# Nanobody design against ferrous iron transport protein A

The target was bacterial ferrous iron transport protein A.

Target sequence: MRNLTHGKLNTEYIIKAVETNDKELKEFLFTLGCYEGETVTIISILAENYVIAVKDARYSIDKDLAEVISI

Starting nanobody, numbered sequentially rather than by an antibody scheme: QVQLVESGGGSVQAGGSLRLSCAASGSVSKIKNMAWFRQAPGKGREGVAVINSNTYYADAVKGRFTISQDNAKNTLYLQMNSLKPEDTAMYYCAAARAEFDPYRVYNPELYQYWGQGTQVTVSS

Predicted structure:
Amino acid sequence: MRNLTHGKLNTEYIIKAVETNDKELKEFLFTLGCYEGETVTIISILAENYVIAVKDARYSIDKDLAEVISI
Amino acid sequence: QVQLVESGGGSVQAGGSLRLSCAASGSVSKIKNMAWFRQAPGKGREGVAVINSNTYYADAVKGRFTISQDNAKNTLYLQMNSLKPEDTAMYYCAAARAEFDPYRVYNPELYQYWGQGTQVTVSS
């Protein structure tokens, strides 16, 4: 099972699931638009921070958050 | 979990100054975006100043307020100069685990963690 940290830069992926038991984290990612069926693209990676594009917005998230996004 | 506790609020005459502090504790190393919001009676919560890789200020406070942080103490500050009666509000510290686009830094819905607020009252 691969997650967003296994993805290629500038490649659009469909989110299969948000794999975490942490309800707060799952709700936060949902607020950003990171949920099943939505598309996500990695724009850049710097020091294990992932700049992602989702729903026409850019966010910088850490590796821990990227790891729970299944693609 | 992150806990935020504001302090430094109070009553002051117009033209005066106050400095707000927000002490952060818990998993603070994961925080990428911190902000000050305010809410006046009968109004919505509005963004005042935001700090991430950059700093951002609402037009109403630009040139009068300065946001800063002391990473060694995990403390966020808001220096408020030339205060006006219109600045009267409950001031809230907020934080999130992601850095946002400039277009979204003032959106309270994106902030995960909130303090209890500290009251600022500016009399004429």

All structures and binding effects described here were computed, and none was measured.

## 1. N52Q

The binder replacement N52Q, in CDR2, was predicted to be beneficial, and the variant became the reference. Neither amide side chain made steady contact with the target. Binder E99 gained packing against target S60, but the contacts did not reveal how the longer side chain at 52 helped.

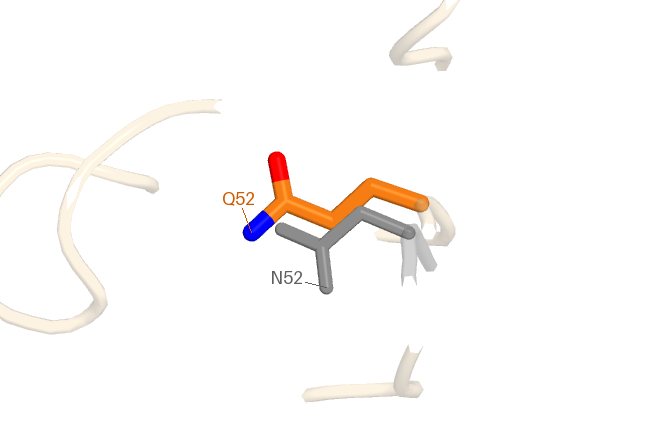
Binder N52Q, with no target residue near enough to draw; close-ups show old side chains in gray, new ones in orange and target residues in blue. Only one of the repeated predictions is pictured each time, with dashes for its possible hydrogen bonds; the text follows the consensus of the predictions, so the two can differ.

## 2. E99D, D101Y, L110I, Y113S

Together, the CDR3 replacements E99D, D101Y, L110I and Y113S were predicted to be strongly deleterious, leaving no reliable model of the complex. In the reference, binder E99 and D101 formed backbone hydrogen bonds with target strand residues S60 and R58. Binder Y113 rested on target helix residue E24, while L110 only grazed the surface. A bulky ring at 101 may have disturbed the strand pairing, or serine may have left E24 uncovered, but the effects could not be separated.

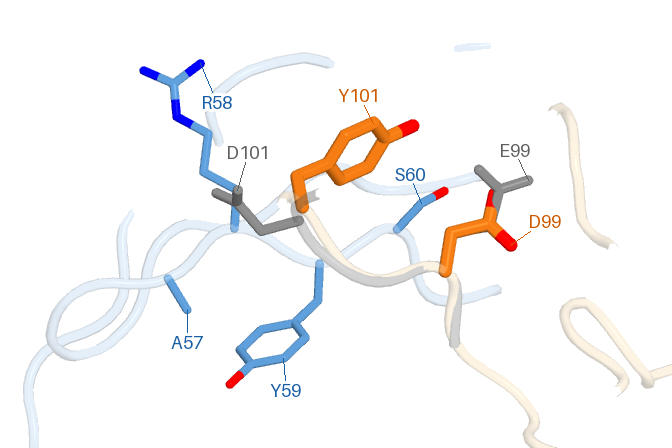
Binder D101Y and E99D with target A57, R58, Y59 and S60.

## 3. V28T, E99R, Y106F

The combination of V28T, E99R and Y106F was predicted to be neutral, so the reference stayed. Binder positions 28 (CDR1) and 106 (CDR3) had no steady target contact before or after. R99 retained the backbone hydrogen bond and packing with target S60, suggesting that a main-chain contact could survive a reversal of charge. Binder K32 lost its hydrogen bond to target N49 at no evident net cost.

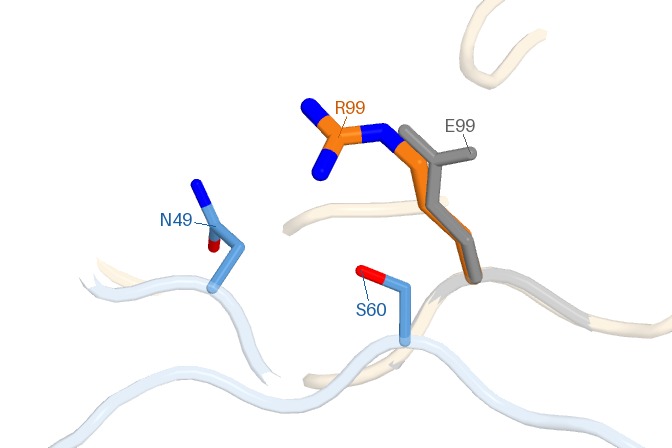
Binder E99R with target N49 and S60.

## 4. K30R, A98P, F100V

With K30R, A98P and F100V, the nanobody was expected to be a much weaker binder, and its placement became uncertain. Binder K30 in CDR1 had formed a salt bridge with target D64, while A98 and F100 in CDR3 had lain against target F28 and Y59. Arginine preserved the charge, but proline restricts the backbone and valine has a short reach. Either could have upset the loop beside its strand pairing, though neither was tested alone.

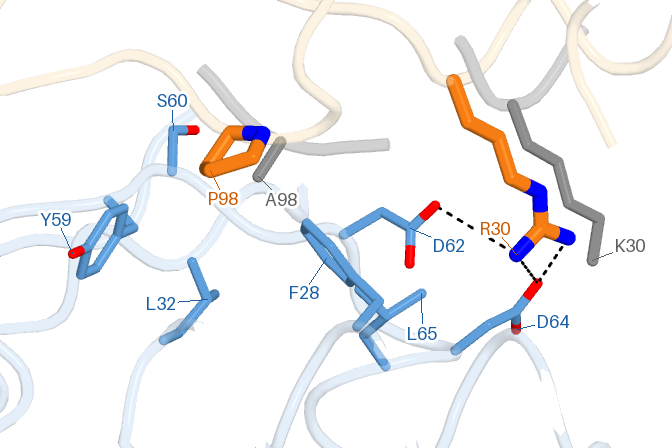
Binder A98P and K30R with target F28, L32, Y59, S60, D62, D64 and L65.

## 5. E109T

E109T was predicted to be harmless but offered no gain, and it was not kept. Glutamate and threonine at this CDR3 position both just brushed target helix residue T31, so the negative charge appeared dispensable.

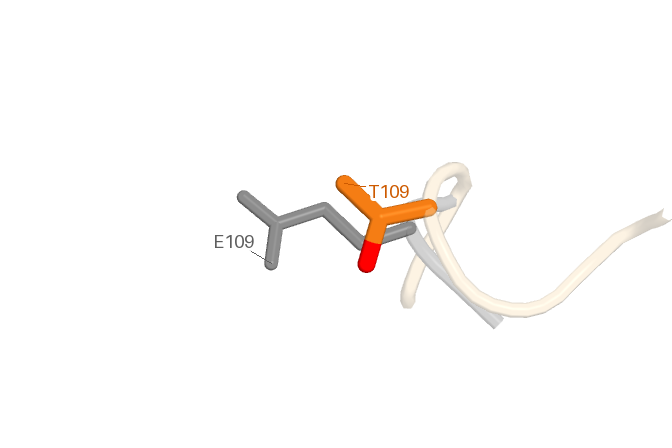
Binder E109T, with no target residue close enough to draw.

## 6. A96K, A98L, E109A

The variant carrying A96K, A98L and E109A was far inferior by the score and could not be placed reliably. Both CDR3 alanines had sat against the ring of target F28. Their methyl groups probably allowed a close approach that lysine or leucine would obstruct. Binder position 109, peripheral and already tolerant of threonine, was a less likely cause.

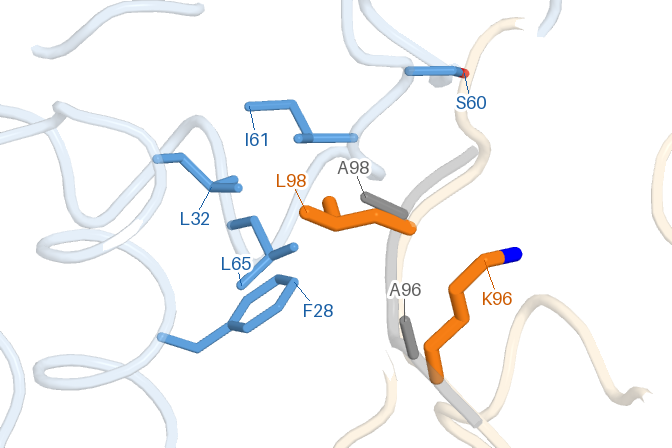
Binder A98L and A96K with target F28, L32, S60, I61 and L65.

## 7. L110F

L110F alone was predicted to be harmful and was dropped. Binder L110 had lightly touched target F28, T31, L32 and Y59. Phenylalanine pressed more fully on T31 and L32, and binder R104 gained a hydrogen bond to target Y59. These added contacts did not explain the decline, although the rigid ring may have strained the fit of CDR3 against the helix.

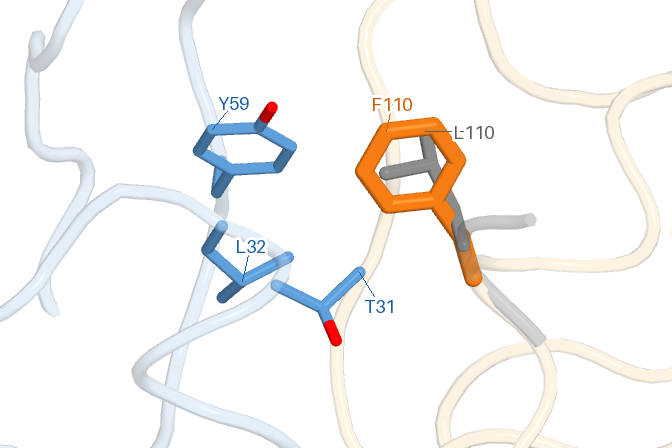
Binder L110F with target T31, L32 and Y59.

## 8. K32G, E99H, E109L, L110N

K32G, E99H, E109L and L110N were jointly predicted to be very harmful, and no dependable binding mode emerged. Glycine removed the CDR1 side chain that had hydrogen-bonded to target N49 and lain against D62. Asparagine at binder 110 introduced a polar group where leucine had bordered a largely hydrophobic patch. Both were plausible causes, although the replacements at 99, paired with target S60, and at peripheral 109 could not be excluded.

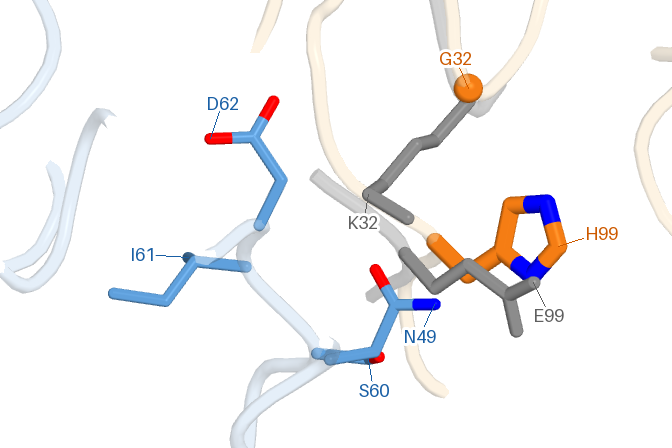
Binder E99H and K32G with target N49, S60, I61 and D62.

## 9. K32H, A98V, L110I

A much weaker binder was expected from K32H, A98V and L110I, whose modelled position on the target was unreliable. Histidine lacked the reach and steady charge of binder K32, which had contacted target N49 and D62. Valine added branching where binder A98 met target F28, and isoleucine reshaped the light contact at 110. Crowding at 98 would fit the earlier results, but remained an inference.

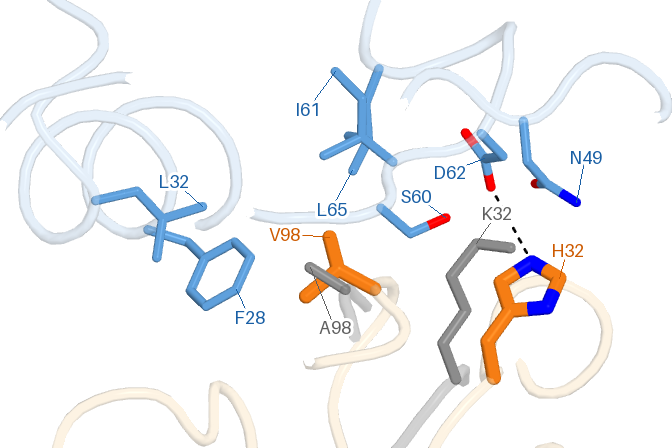
Binder A98V and K32H with target F28, L32, N49, S60, I61, D62 and L65.

## 10. A98F, E99Y, R104F, E109K

The set A98F, E99Y, R104F and E109K was predicted to be highly deleterious and yielded no trustworthy complex. It put aromatic rings at three CDR3 positions that had contacted target F28, S60 and A57, respectively, and reversed the charge near target T31. Phenylalanine at 98 may simply not have fitted. Every variant lacking A98 had fared badly, though always with other replacements present.

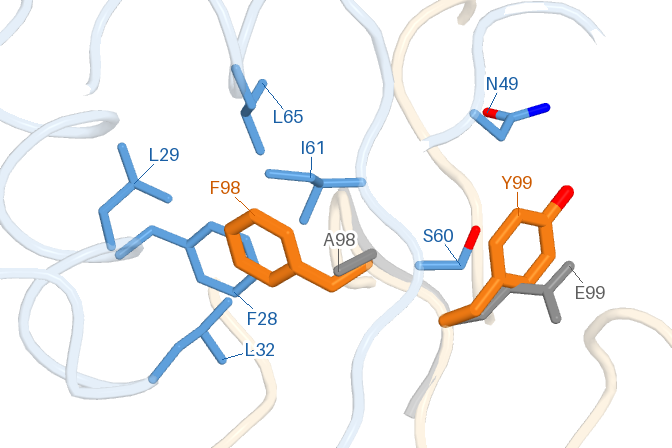
Binder A98F and E99Y, overlaid on the earlier design's pose, with target F28, L29, L32, N49, S60, I61 and L65.

## 11. N33T, Q52L, F100L

N33T, Q52L and F100L together were predicted to be strongly beneficial, and all were carried into the new reference. Binder positions 33 (CDR1) and 52 had no steady target contact in either form. L100 lay against target Y59, as phenylalanine had, but the surrounding contacts shifted. Binder D101 now packed against Y59, R104 hydrogen-bonded to the backbone of target K55, and L110 settled on target T31, while the bond from binder K32 to target N49 disappeared. The smaller, more flexible leucine may have let CDR3 seat better, although this trial did not isolate it.

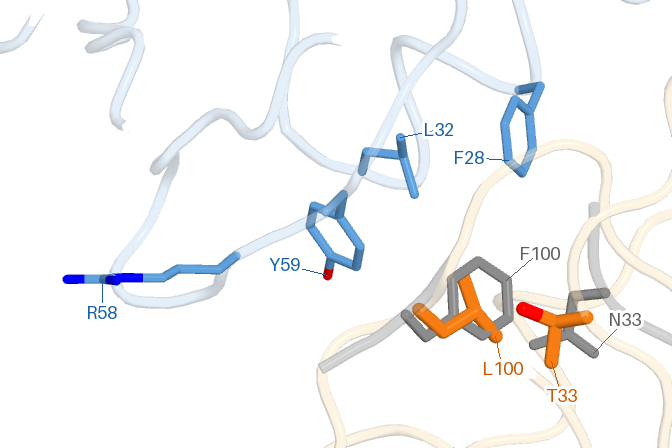
Binder F100L and N33T with target F28, L32, R58 and Y59.

## 12. V28T, E99R, R104K

Adding V28T, E99R and R104K was predicted to be neutral, and the reference was retained. Binder 28 still made no steady contact, and R99 kept the pairing with target S60. K104 stayed against target A57 but lacked arginine's hydrogen bond to target K55, and binder D101 lost its packing with target Y59. Neither lost contact appeared essential.

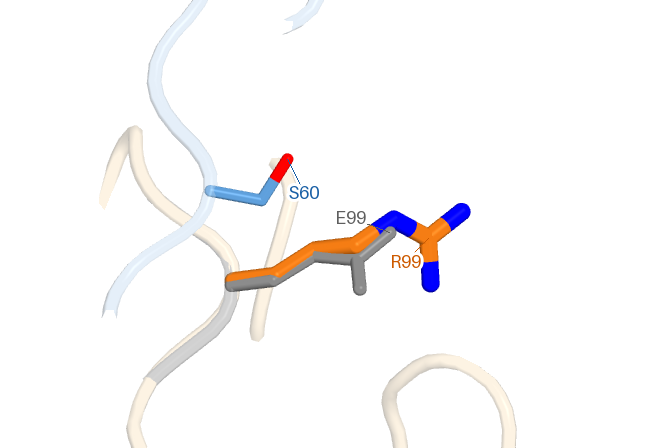
Binder E99R with target S60.

## 13. R97Y, L100G, R104L, L110E

By the score, the variant with R97Y, L100G, R104L and L110E was far inferior, and it had no credible docking position. Binder R97 had formed a salt bridge with target D62 and lain against F28 and L65, and tyrosine could not supply its charge. Glycine removed the side chain facing target Y59, leucine at 104 could not donate the hydrogen bond to target K55, and glutamate put a charge beside target T31. Any of these could have contributed.

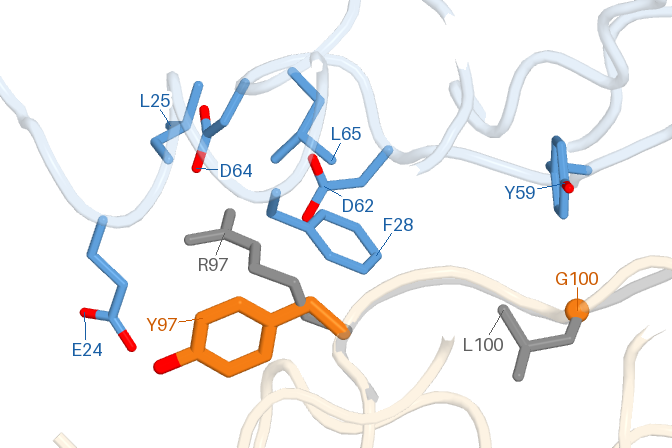
Binder R97Y and L100G, overlaid on the earlier design's pose, with target E24, L25, F28, Y59, D62, D64 and L65.

## 14. T33S, Y106F, N107E

No appreciable change was predicted for T33S, Y106F and N107E, which were not kept. None of these binder positions touched the target steadily before or after. Binder R104 exchanged its contacts with target K55 and A57 for a hydrogen bond to Y59, suggesting that it had more than one acceptable arrangement.

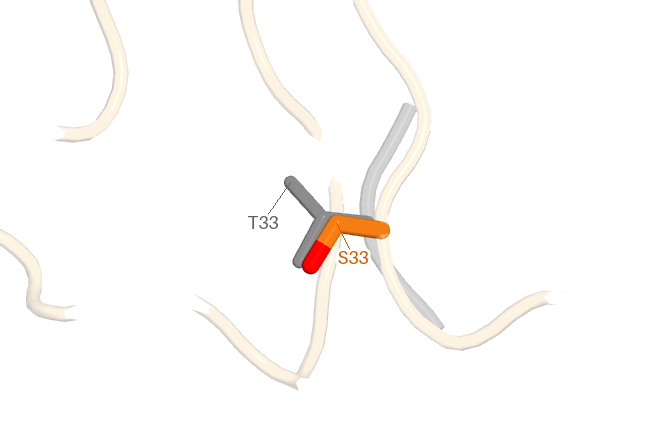
Binder T33S, with no target residue within drawing range.

## 15. E99R

On its own, E99R was predicted to be neutral and left the reference unchanged. Both residues packed against target S60 and made the same backbone hydrogen bond. This supported the inference that binder 99 contributed through its main chain and the stem of its side chain, with little preference for either charge.

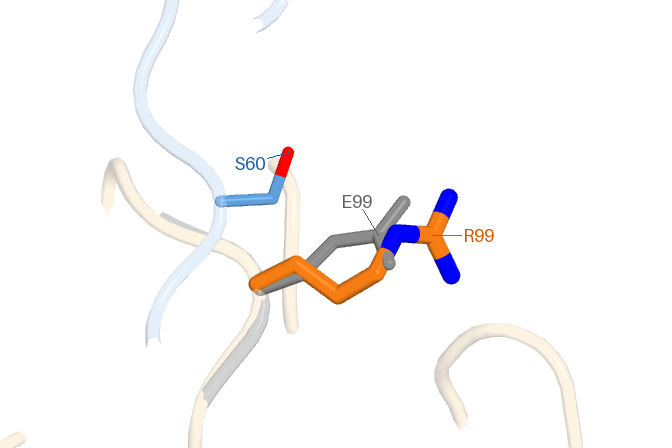
Binder E99R beside target S60.

## 16. L100F

The reversion L100F was predicted to be strongly deleterious, so leucine stayed. Phenylalanine still met target Y59, and binder K32 regained its hydrogen bond to target N49. However, binder D101 lost its backbone pairing with target R58 and its packing against A57 and Y59. The larger ring probably displaced its neighbour from the strand in this setting. This single replacement pointed to L100 as a major source of the gain in trial 11.

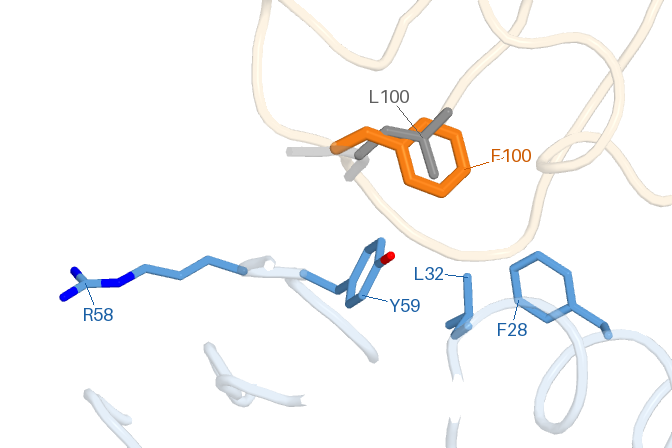
Binder L100F with target F28, L32, R58 and Y59.

## 17. R97T

R97T alone was expected to give a much weaker binder, with no reliable placement on the target. Arginine had combined a charged tip, paired with target D62, and a long stem lying against target F28 and L65. Short, neutral threonine was suited to neither role, and the trial could not tell which mattered more.

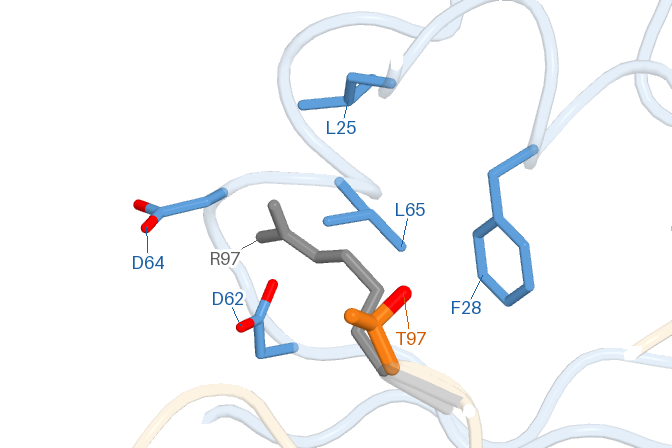
Binder R97T, overlaid on the earlier design's pose, with target L25, F28, D62, D64 and L65.

## 18. L52N, L100F, R104H

Combining L52N, L100F and R104H was predicted to be very harmful. Binder 52 remained without steady contact, F100 met target Y59, and H104 touched target A57 without bonding to K55. The bond from binder K32 to target N49 returned, but binder R97 lost its packing with target F28 and L65, and D101 lost its packing with A57. Given trial 16, L100F could have sufficed to explain the decline.

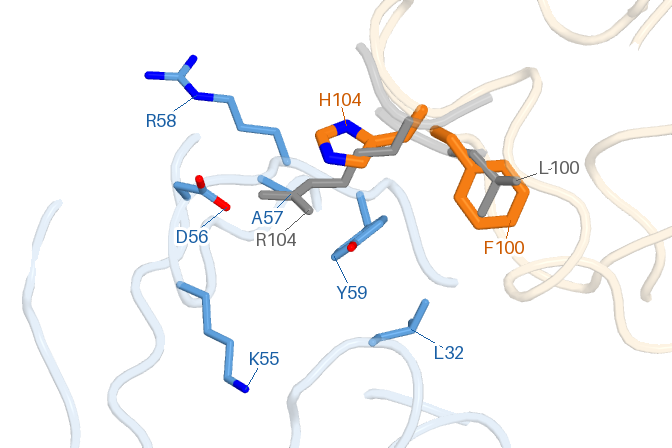
Binder R104H and L100F with target L32, K55, D56, A57, R58 and Y59.

## 19. I31L, L52Q, E99R, R104K

The variant with I31L, L52Q, E99R and R104K was superior by the score and became the reference. Binder 31 (CDR1) and 52 had no steady target contact before or after. R99 kept the pairing with target S60, and K104 stayed on target A57 without the bond to K55. Packing was lost between binder R97 and target L65, and between binder D101 and target Y59, so the contacts did not explain the gain. Because E99R and R104K had been part of a neutral set in trial 12, an indirect effect of I31L or L52Q was plausible but unproven.

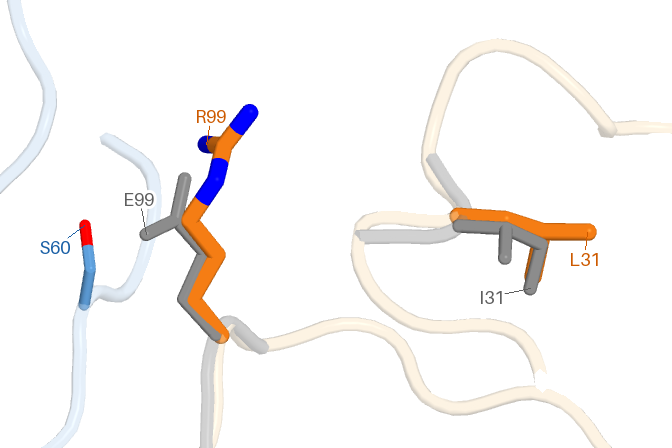
Binder E99R and I31L with target S60.

## The best design

The design from trial 19 was the best overall, far superior to the start by the score and with a confidently predicted interface. It carried I31L, N33T, N52Q, E99R, F100L and R104K.

Final sequence: QVQLVESGGGSVQAGGSLRLSCAASGSVSKLKTMAWFRQAPGKGREGVAVIQSNTYYADAVKGRFTISQDNAKNTLYLQMNSLKPEDTAMYYCAAARARLDPYKVYNPELYQYWGQGTQVTVSS

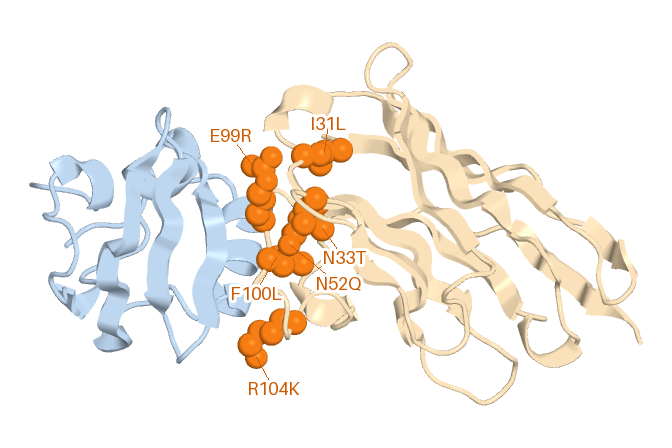
The final complex, with the target in pale blue, the binder in pale orange and side chains differing from the start as orange spheres.

## What the target wants from a binder

The predictions favored a CDR3 that paired with the target strand while covering the adjacent helix. Binder 99 and 101 supplied backbone hydrogen bonds to target S60 and R58, with either glutamate or arginine acceptable at 99. Between them, leucine at 100 suited target Y59 much better than phenylalanine. Arginine or lysine served at binder 104, beside target A57.

On the helix, the favored designs kept small alanines at binder 96 and 98 against target F28, although the evidence came only from combined replacements. Binder Q112 also covered F28, L110 met target T31, and Y113 packed against and hydrogen-bonded to target E24.

Positive side chains appeared to suit the target's acidic D62 and D64. Binder K30 retained its salt bridge to D64 in the final model. Binder R97 had paired with D62 in earlier references, and trial 17 argued for keeping it, even though it was not among the final design's main contacts.

The predictions most clearly disfavored threonine at binder 97 and phenylalanine at 100 or 110, and less directly disfavored bulk at 96 and 98. Binder 28, 106, 107 and 109 tolerated some variation, while glutamine was preferred to asparagine at 52 despite making no steady contact. Extra contacts alone did not ensure stronger predicted binding, and preserving the fit of CDR3 seemed to matter more.